# Side-chain changes in a minibinder against ribosomal RNA methyltransferase H

The target was ribosomal RNA large subunit methyltransferase H from Bacteroidota: MKMVLLLAGKTDQPWIRDGVAEYEKRISKYVRLEIITLPDVKNPGNRPDGWVKSKEAEKMVSFFRSDDHVVLLDERGTDYSTLGLAGWLRKAMMLPSKRIVFVVGGPYGFDPSVTARADHSISLSRLTFSHQVVRLLFAEQLYRVLSVNAGDPYHHE

The starting binder had 65 residues: GDDEKEAEIGRQMLQTYKELIEYARASEEFGDIPPSPLFFEHAKKLFAEVRKHYTFEEIEEYVNQ

Backbone model:
Amino acid sequence: MKMVLLLAGKTDQPWIRDGVAEYEKRISKYVRLEIITLPDVKNPGNRPDGWVKSKEAEKMVSFFRSDDHVVLLDERGTDYSTLGLAGWLRKAMMLPSKRIVFVVGGPYGFDPSVTARADHSISLSRLTFSHQVVRLLFAEQLYRVLSVNAGDPYHHE
Amino acid sequence: GDDEKEAEIGRQMLQTYKELIEYARASEEFGDIPPSPLFFEHAKKLFAEVRKHYTFEEIEEYVNQ
Repeated sequence: MKMVLLLAGKTDQPWIRDGVAEYEKRISKYVRLEIITLPDVKNPGNRPDGWVKSKEAEKMVSFFRSDDHVVLLDERGTDYSTLGLAGWLRKAMMLPSKRIVFVVGGPYGFDPSVTARADHSISLSRLTFSHQVVRLLFAEQLYRVLSVNAGDPYHHE
Repeated sequence: GDDEKEAEIGRQMLQTYKELIEYARASEEFGDIPPSPLFFEHAKKLFAEVRKHYTFEEIEEYVNQ
């Protein structure tokens, strides 16, 4: 099974981009991970937030395949401990889907069309984080749970 | 101008650093497995960049509200 990390728009901060790249390298030892960055919404101007969300959603939905397992990173999702998320991932990797697609939304959250398509939602923490920081925090959590599931000494360092 | 852009970058870095620290503290507070050493290496590098814009005391005060 292949993993995809789908990002709504560019990673704006170099320190976040570099951190995500470090985790991508380490994650690749465990699974095939592809990080896909959707283009920024063009000409937002004075458009309402709902319009921007809708345009982001069009790009996301166009990317999804009918047989994808789609997982949103959303503060309203299931809040897992590290071991809980590791257990969830073991089960998810046994699904018949060819890919798991983890989605980090834009600053305005997810349009209903995206939430209706999603198969699952995960919360990183009860705390609220910026959509840019969520990218790094999820990469860290994914690396952590993959290391745990492989029995590697990640937690011994 | 360029001074305003640099100040905004400094504010973004400080906010990002605070969020990383809060994430790590939440893991410890709830008895979860802590972030990897790699996470803290990244946070340390970010701290060095933030120090170009803020004193140690300013950062500590902002993070430790």

All structures and binding outcomes described here came from computation, not measurement.

The binder met the target with two helices and the loop between them. Its first helix lay across a largely hydrophobic surface formed by target Trp15, Ile16, Phe129, Val133, Leu136 and Leu137, next to the polar Glu140, Gln141 and Arg144. The loop reached target Thr82, Leu83 and Tyr154, and the second helix rested against target Gly19, Glu22, Tyr23 and Arg26. Both chains had a Tyr23, so watch which is meant.

Each trial was compared with the parent, the best design up to that point.

## Trial 1: His42→Leu and Glu49→Lys

With His42→Leu and Glu49→Lys, predicted binding went up, and both changes were kept. The histidine had touched target Trp15 and Gly19 and hydrogen-bonded to the Trp15 backbone. Leucine lay against target Gly19 and Tyr23 instead, where nonpolar packing may have outweighed the lost bond. Position 49 made no lasting contact, but neither change was tested alone.

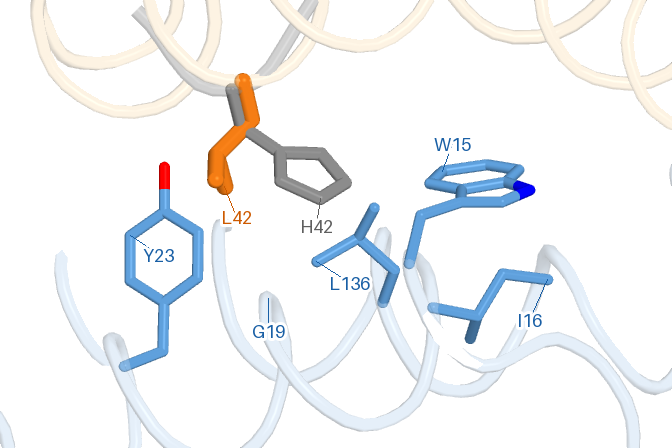
His42→Leu near target Trp15, Gly19 and Tyr23, with the old side chain gray, the new one orange and target residues blue. Throughout, dashed lines are the polar contacts of just the one model drawn; the text follows the consensus of the predictions, so the two can differ.

## Trial 2: Pro35→Glu and Ser36→Lys

Scoring Pro35→Glu with Ser36→Lys suggested far poorer binding, so the parent stayed. In the binder's loop, glutamate lost proline's contact with target Glu140, perhaps repelled by the like charge. Lysine still touched target Tyr154 but lost serine's hydrogen bonds to target Tyr23 and Glu157, along with a backbone bond to Glu140.

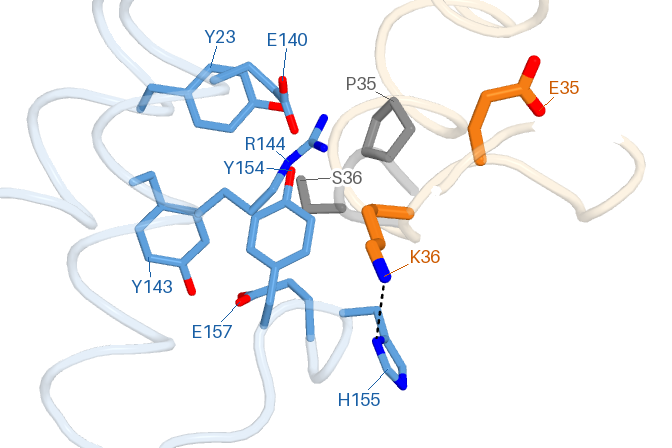
Pro35→Glu and Ser36→Lys near target Tyr23, Glu140, Tyr154 and Glu157.

## Trial 3: Leu38→Ile

In silico, the affinity of Leu38→Ile was on par with the parent, which was retained. This second-helix position kept target Tyr23 and Arg26 while trading Glu22 and Glu157 for Tyr143, apparently an even exchange.

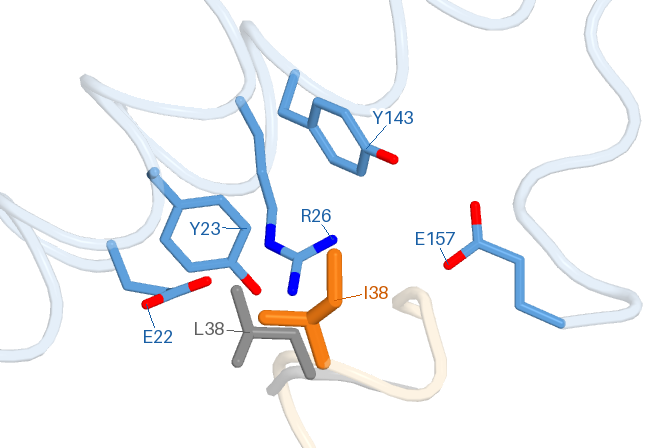
Leu38→Ile near target Glu22, Tyr23, Arg26 and Tyr143.

## Trial 4: Tyr23→Met and Pro37→Ile

Once Tyr23→Met and Pro37→Ile were in place, the binder was predicted to bind far more loosely, and both were dropped. The binder's tyrosine had rested on target Phe129 and Leu137 and hydrogen-bonded to Glu140, Gln141 and Arg144, a network methionine could hardly reproduce. The proline had touched target Tyr154, His155 and Glu157. The variant could not be placed reliably, so its contacts were unknown.

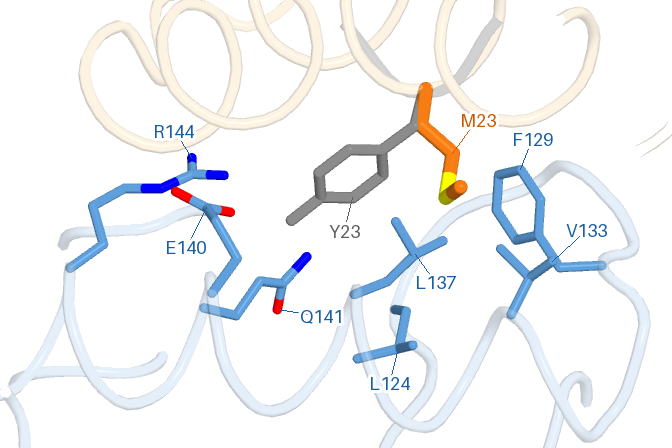
Tyr23→Met, laid onto the parent's pose, near target Phe129, Leu137, Glu140 and Arg144.

## Trial 5: Thr16→Ala

The Thr16→Ala change spared predicted affinity but was not kept. Alanine still touched target Trp15, while losing a hydrogen bond to Gln13 and contact with Ile16 and Val133. Those first-helix interactions seemed to add little.

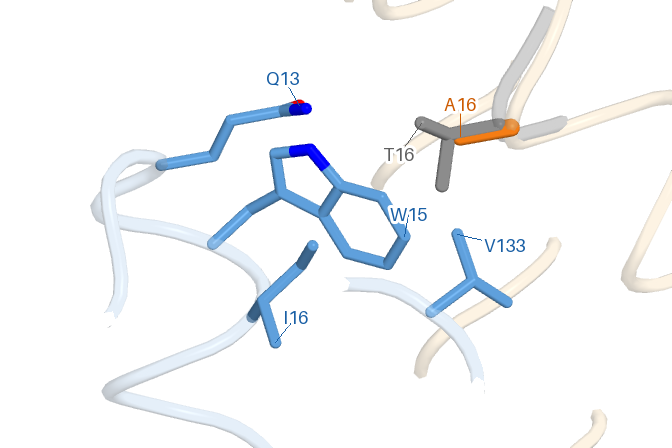
Thr16→Ala near target Gln13, Trp15, Ile16 and Val133.

## Trial 6: Thr16→Asn

With Thr16→Asn, predicted binding stayed put, as did the parent. The amide preserved the hydrogen bond to target Gln13 and contact with Trp15 and Val133, though not Ile16. Since alanine had fared similarly, that bond was probably dispensable.

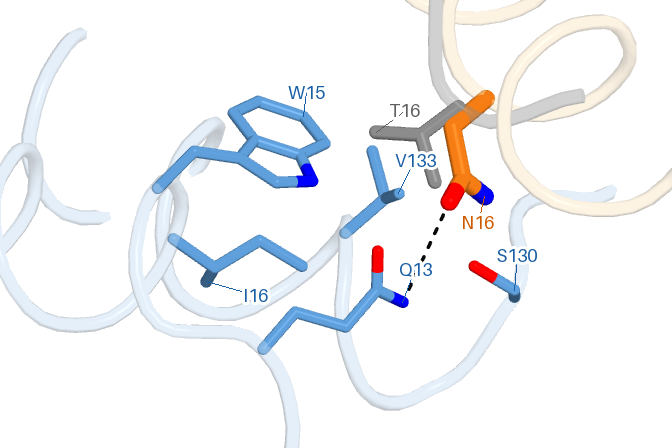
Thr16→Asn near target Gln13, Trp15 and Val133.

## Trial 7: Phe30→Lys

Scoring Phe30→Lys suggested better binding, and the variant became the parent. At the end of the binder's first helix, phenylalanine had only grazed target Arg126. Lysine formed a salt bridge with target Asp79. The gain plausibly came from replacing an underused ring with a flexible, complementary charge.

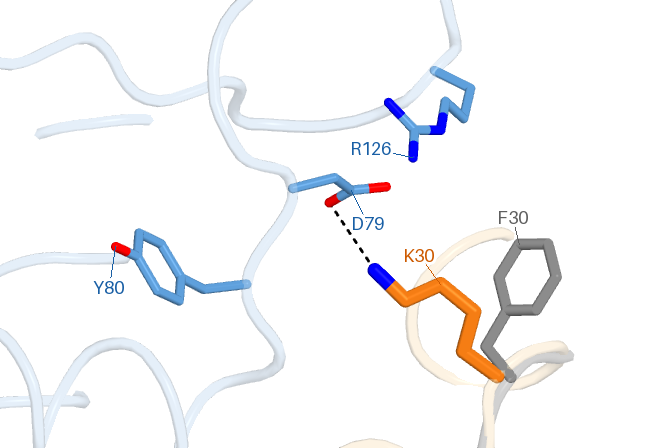
Phe30→Lys near target Asp79, Tyr80 and Arg126.

## Trial 8: Leu38→Ile and Phe39→Gly

In silico, affinity declined sharply with Leu38→Ile and Phe39→Gly, and the pair was discarded. Isoleucine again traded target Glu22 for Tyr143. Glycine kept the backbone bond to target Tyr23 but lost the ring's packing against Glu140, and binder Tyr23 lost its bonds to target Glu140 and Arg144. Because Leu38→Ile alone had been neutral in an earlier parent, the likelier cause was glycine, which also tends to destabilize helices.

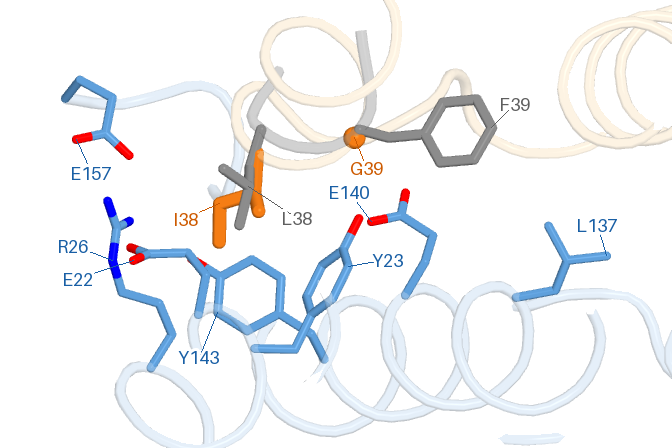
Leu38→Ile and Phe39→Gly near target Tyr23, Arg26, Glu140 and Tyr143.

## Trial 9: Tyr23→Leu and Ile33→Gln

Carrying Tyr23→Leu and Ile33→Gln, the binder was expected to hold on far more loosely, so neither was kept. Leucine preserved packing against target Phe129 and Leu137 but had no hydroxyl for Glu140, Gln141 and Arg144. Glutamine kept the loop's backbone bond to target Arg144, yet lost isoleucine's packing against Thr82, Leu83 and Arg144. Either loss could have mattered.

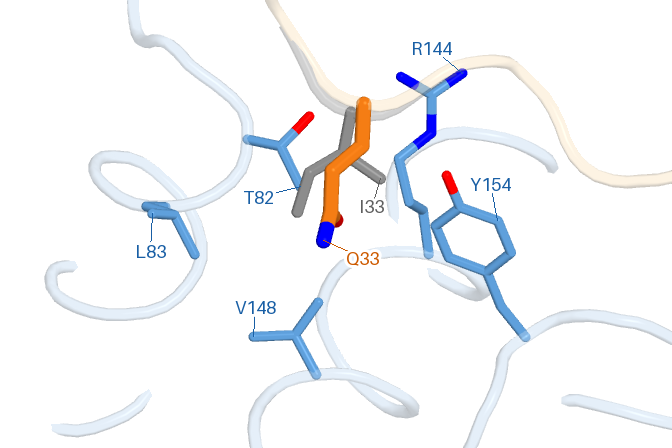
Ile33→Gln near target Thr82, Leu83, Arg144 and Tyr154.

## Trial 10: Gln12→Trp and Leu42→Trp

The Gln12→Trp and Leu42→Trp changes compromised predicted affinity and were dropped. Position 12 touched target Trp15 either way. At position 42, tryptophan bonded to the target Trp15 backbone and touched Asp18 and Gly19, but lost target Tyr23. Its bulk may have fitted poorly against that helix, although the two changes were not separated.

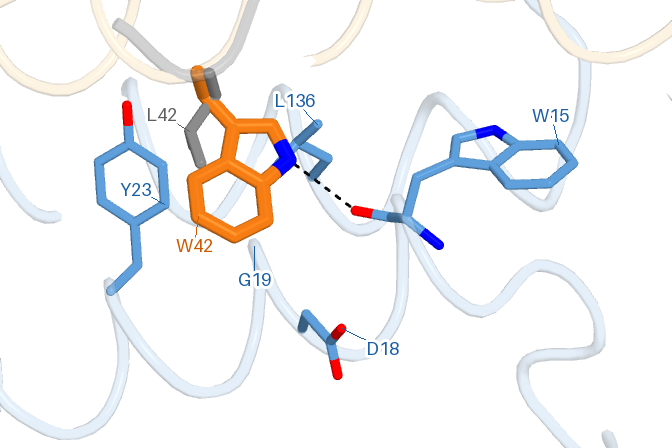
Leu42→Trp near target Trp15, Asp18, Gly19 and Tyr23.

## Trial 11: Leu20→Met and Phe56→Lys

When Leu20→Met and Phe56→Lys were made, predicted binding rose, and both were carried forward. Leucine had only brushed target Val133, Leu136 and Leu137 in the parent, whereas the more flexible methionine settled against Leu136. Binder Tyr23 also gained a bond to the target Leu137 backbone. Position 56, on the third helix, made no persistent contact, so better packing at 20 was a plausible but unproven explanation.

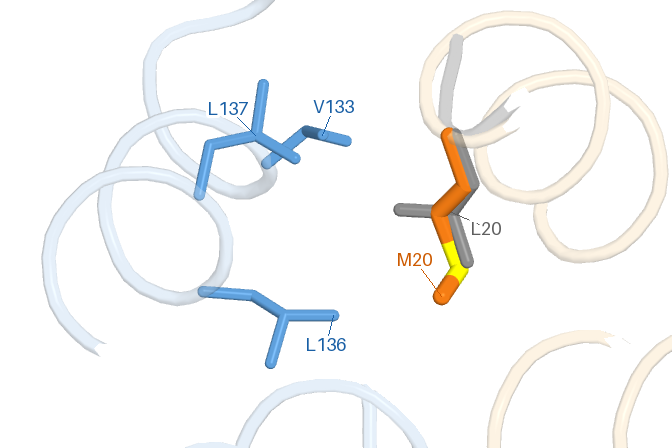
Leu20→Met near target Val133, Leu136 and Leu137.

## Trial 12: Met20→Trp

Scoring Met20→Trp pointed to poorer binding, and methionine stayed. Tryptophan still touched target Leu136, but binder Glu19 lost a hydrogen bond to target Ser130. The large, rigid ring may have disturbed its neighbour without finding new partners.

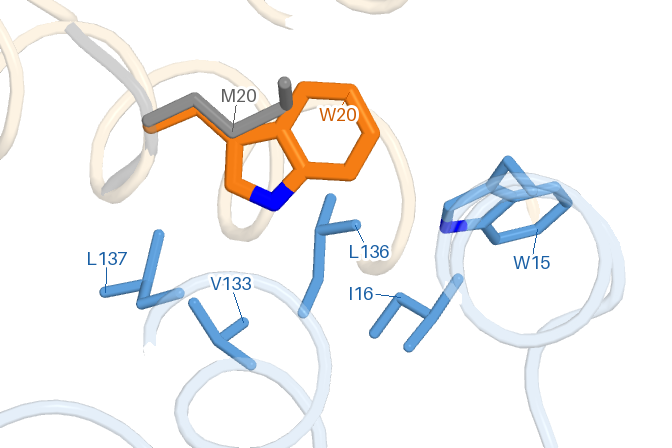
Met20→Trp near target Trp15, Val133, Leu136 and Leu137.

## Trial 13: Lys30→Arg and Leu38→Phe

Computed affinity with Lys30→Arg and Leu38→Phe roughly matched that of the parent, which remained. Arginine kept the salt bridge to target Asp79 and added a bond to the Tyr80 backbone, while phenylalanine touched the same residues as leucine. Losses in the loop, including binder Asp32's salt bridge to target Arg144, may have offset any gain.

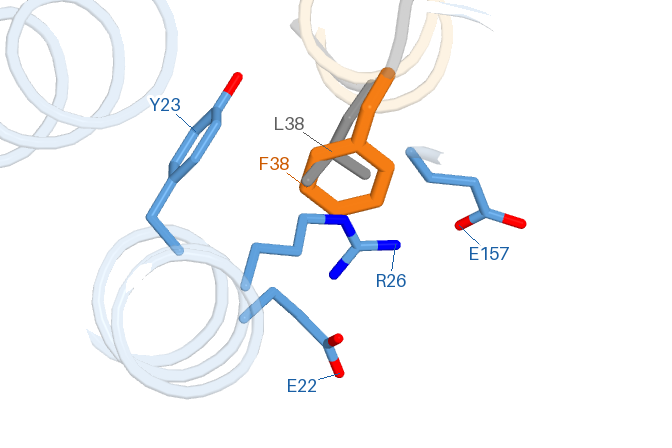
Leu38→Phe near target Glu22, Tyr23 and Arg26.

## Trial 14: Tyr23→Asp and Pro35→Asn

Once given Tyr23→Asp and Pro35→Asn, the binder was predicted to bind much more weakly, and the parent stood. Aspartate lost the tyrosine's hydrogen bonds and its contact with target Phe129, and placed a probably repulsive negative charge beside target Glu140. Asparagine hydrogen-bonded to that glutamate but lost proline's contact with target Arg144.

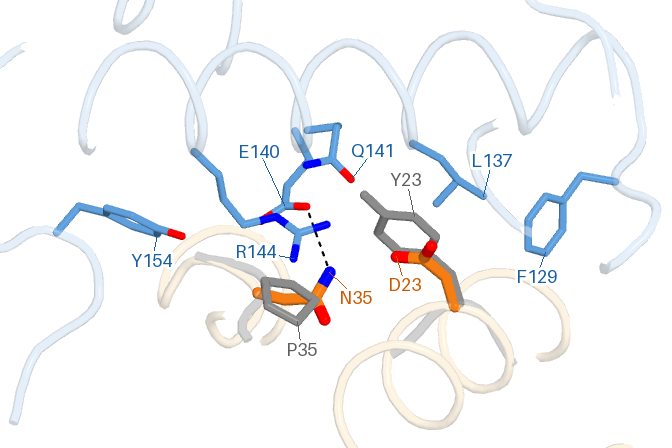
Tyr23→Asp and Pro35→Asn near target Phe129, Glu140, Gln141 and Arg144.

## Trial 15: Glu19→Asn and Pro34→Val

The Glu19→Asn and Pro34→Val changes reduced predicted affinity and were not kept. Asparagine still lay against target Phe129 and Val133 but lost glutamate's hydrogen bonds to Ser130, perhaps for lack of reach. Position 34 made only glancing contact either way, though removing proline could have loosened the loop.

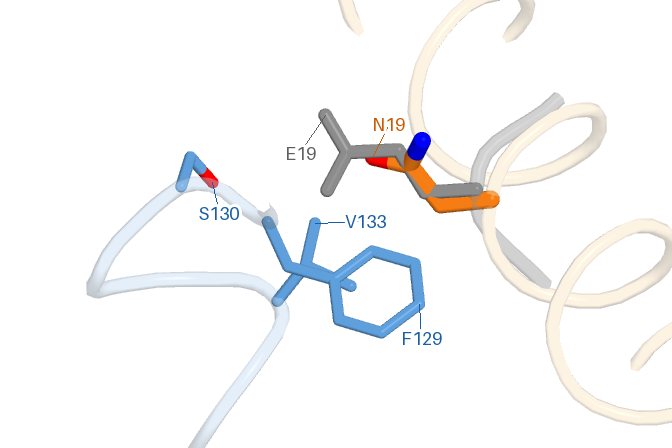
Glu19→Asn near target Phe129, Ser130 and Val133.

## Trial 16: Ser27→Ala

With Ser27→Ala, predicted binding held level, and the parent was retained. Serine had only skimmed target Arg144, and alanine found no steady partner. Binder Asp32 and Pro35 also lost contacts with that arginine, at no evident cost.

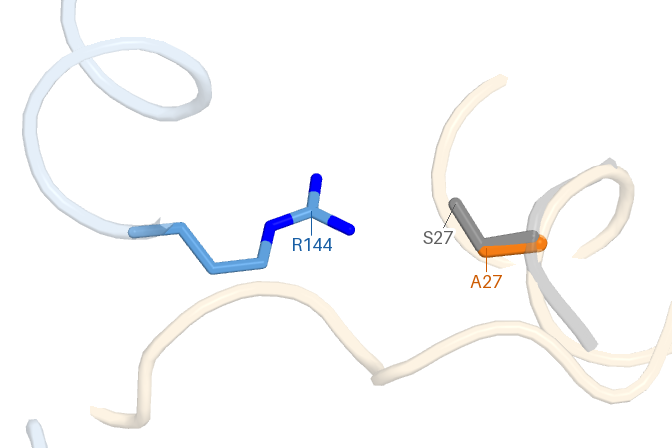
Ser27→Ala near target Arg144.

## Trial 17: Gln12→Glu and Tyr23→Gln

Scoring Gln12→Glu with Tyr23→Gln suggested poorer binding, so both were set aside. Glutamate kept contact with target Trp15 and added Gln13. Glutamine at 23 still touched target Phe129 and Leu137 but bonded to Ser125 in place of Glu140, Gln141 and Arg144, probably an inadequate substitute.

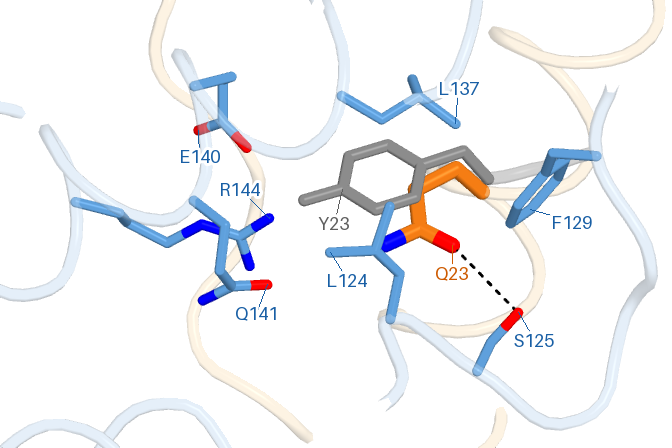
Tyr23→Gln near target Ser125, Phe129, Glu140, Gln141 and Arg144.

## The final design

The best design was the trial 11 variant, carrying Leu20→Met, Phe30→Lys, His42→Leu, Glu49→Lys and Phe56→Lys. Its predicted binding was far better than the starting binder's, and its interface was modelled with confidence.

Its sequence was: GDDEKEAEIGRQMLQTYKEMIEYARASEEKGDIPPSPLFFELAKKLFAKVRKHYTKEEIEEYVNQ

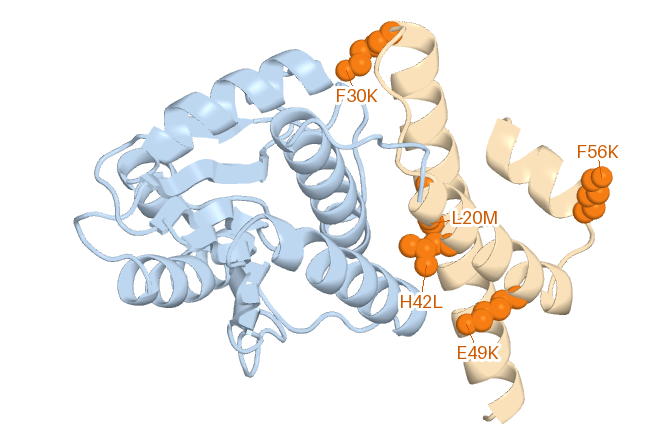
The final complex, with the target pale blue, the binder pale orange and side chains that differ from the start as orange spheres.

## What this target wants from a binder

The predictions favored tyrosine at binder position 23, with its ring against target Phe129 and Leu137 and its hydroxyl among Glu140, Gln141 and Arg144. Every variant that replaced it fared worse, although each carried a second change. They also favored a positive side chain at 30, facing target Asp79, and moderately sized nonpolar ones at 20 and 42, facing target Leu136 and Gly19.

Paired changes supported keeping binder Glu19 for target Ser130, Phe39 for packing against target Glu140, and the binder's closely fitted Ile33, Pro35 and Ser36. Binder positions 16, 27 and 38 tolerated the modest substitutions tried. The predictions argued against tryptophan at 20 and possibly 42, glycine at 39, new charges at 35 and 36, and an acidic side chain beside target Glu140.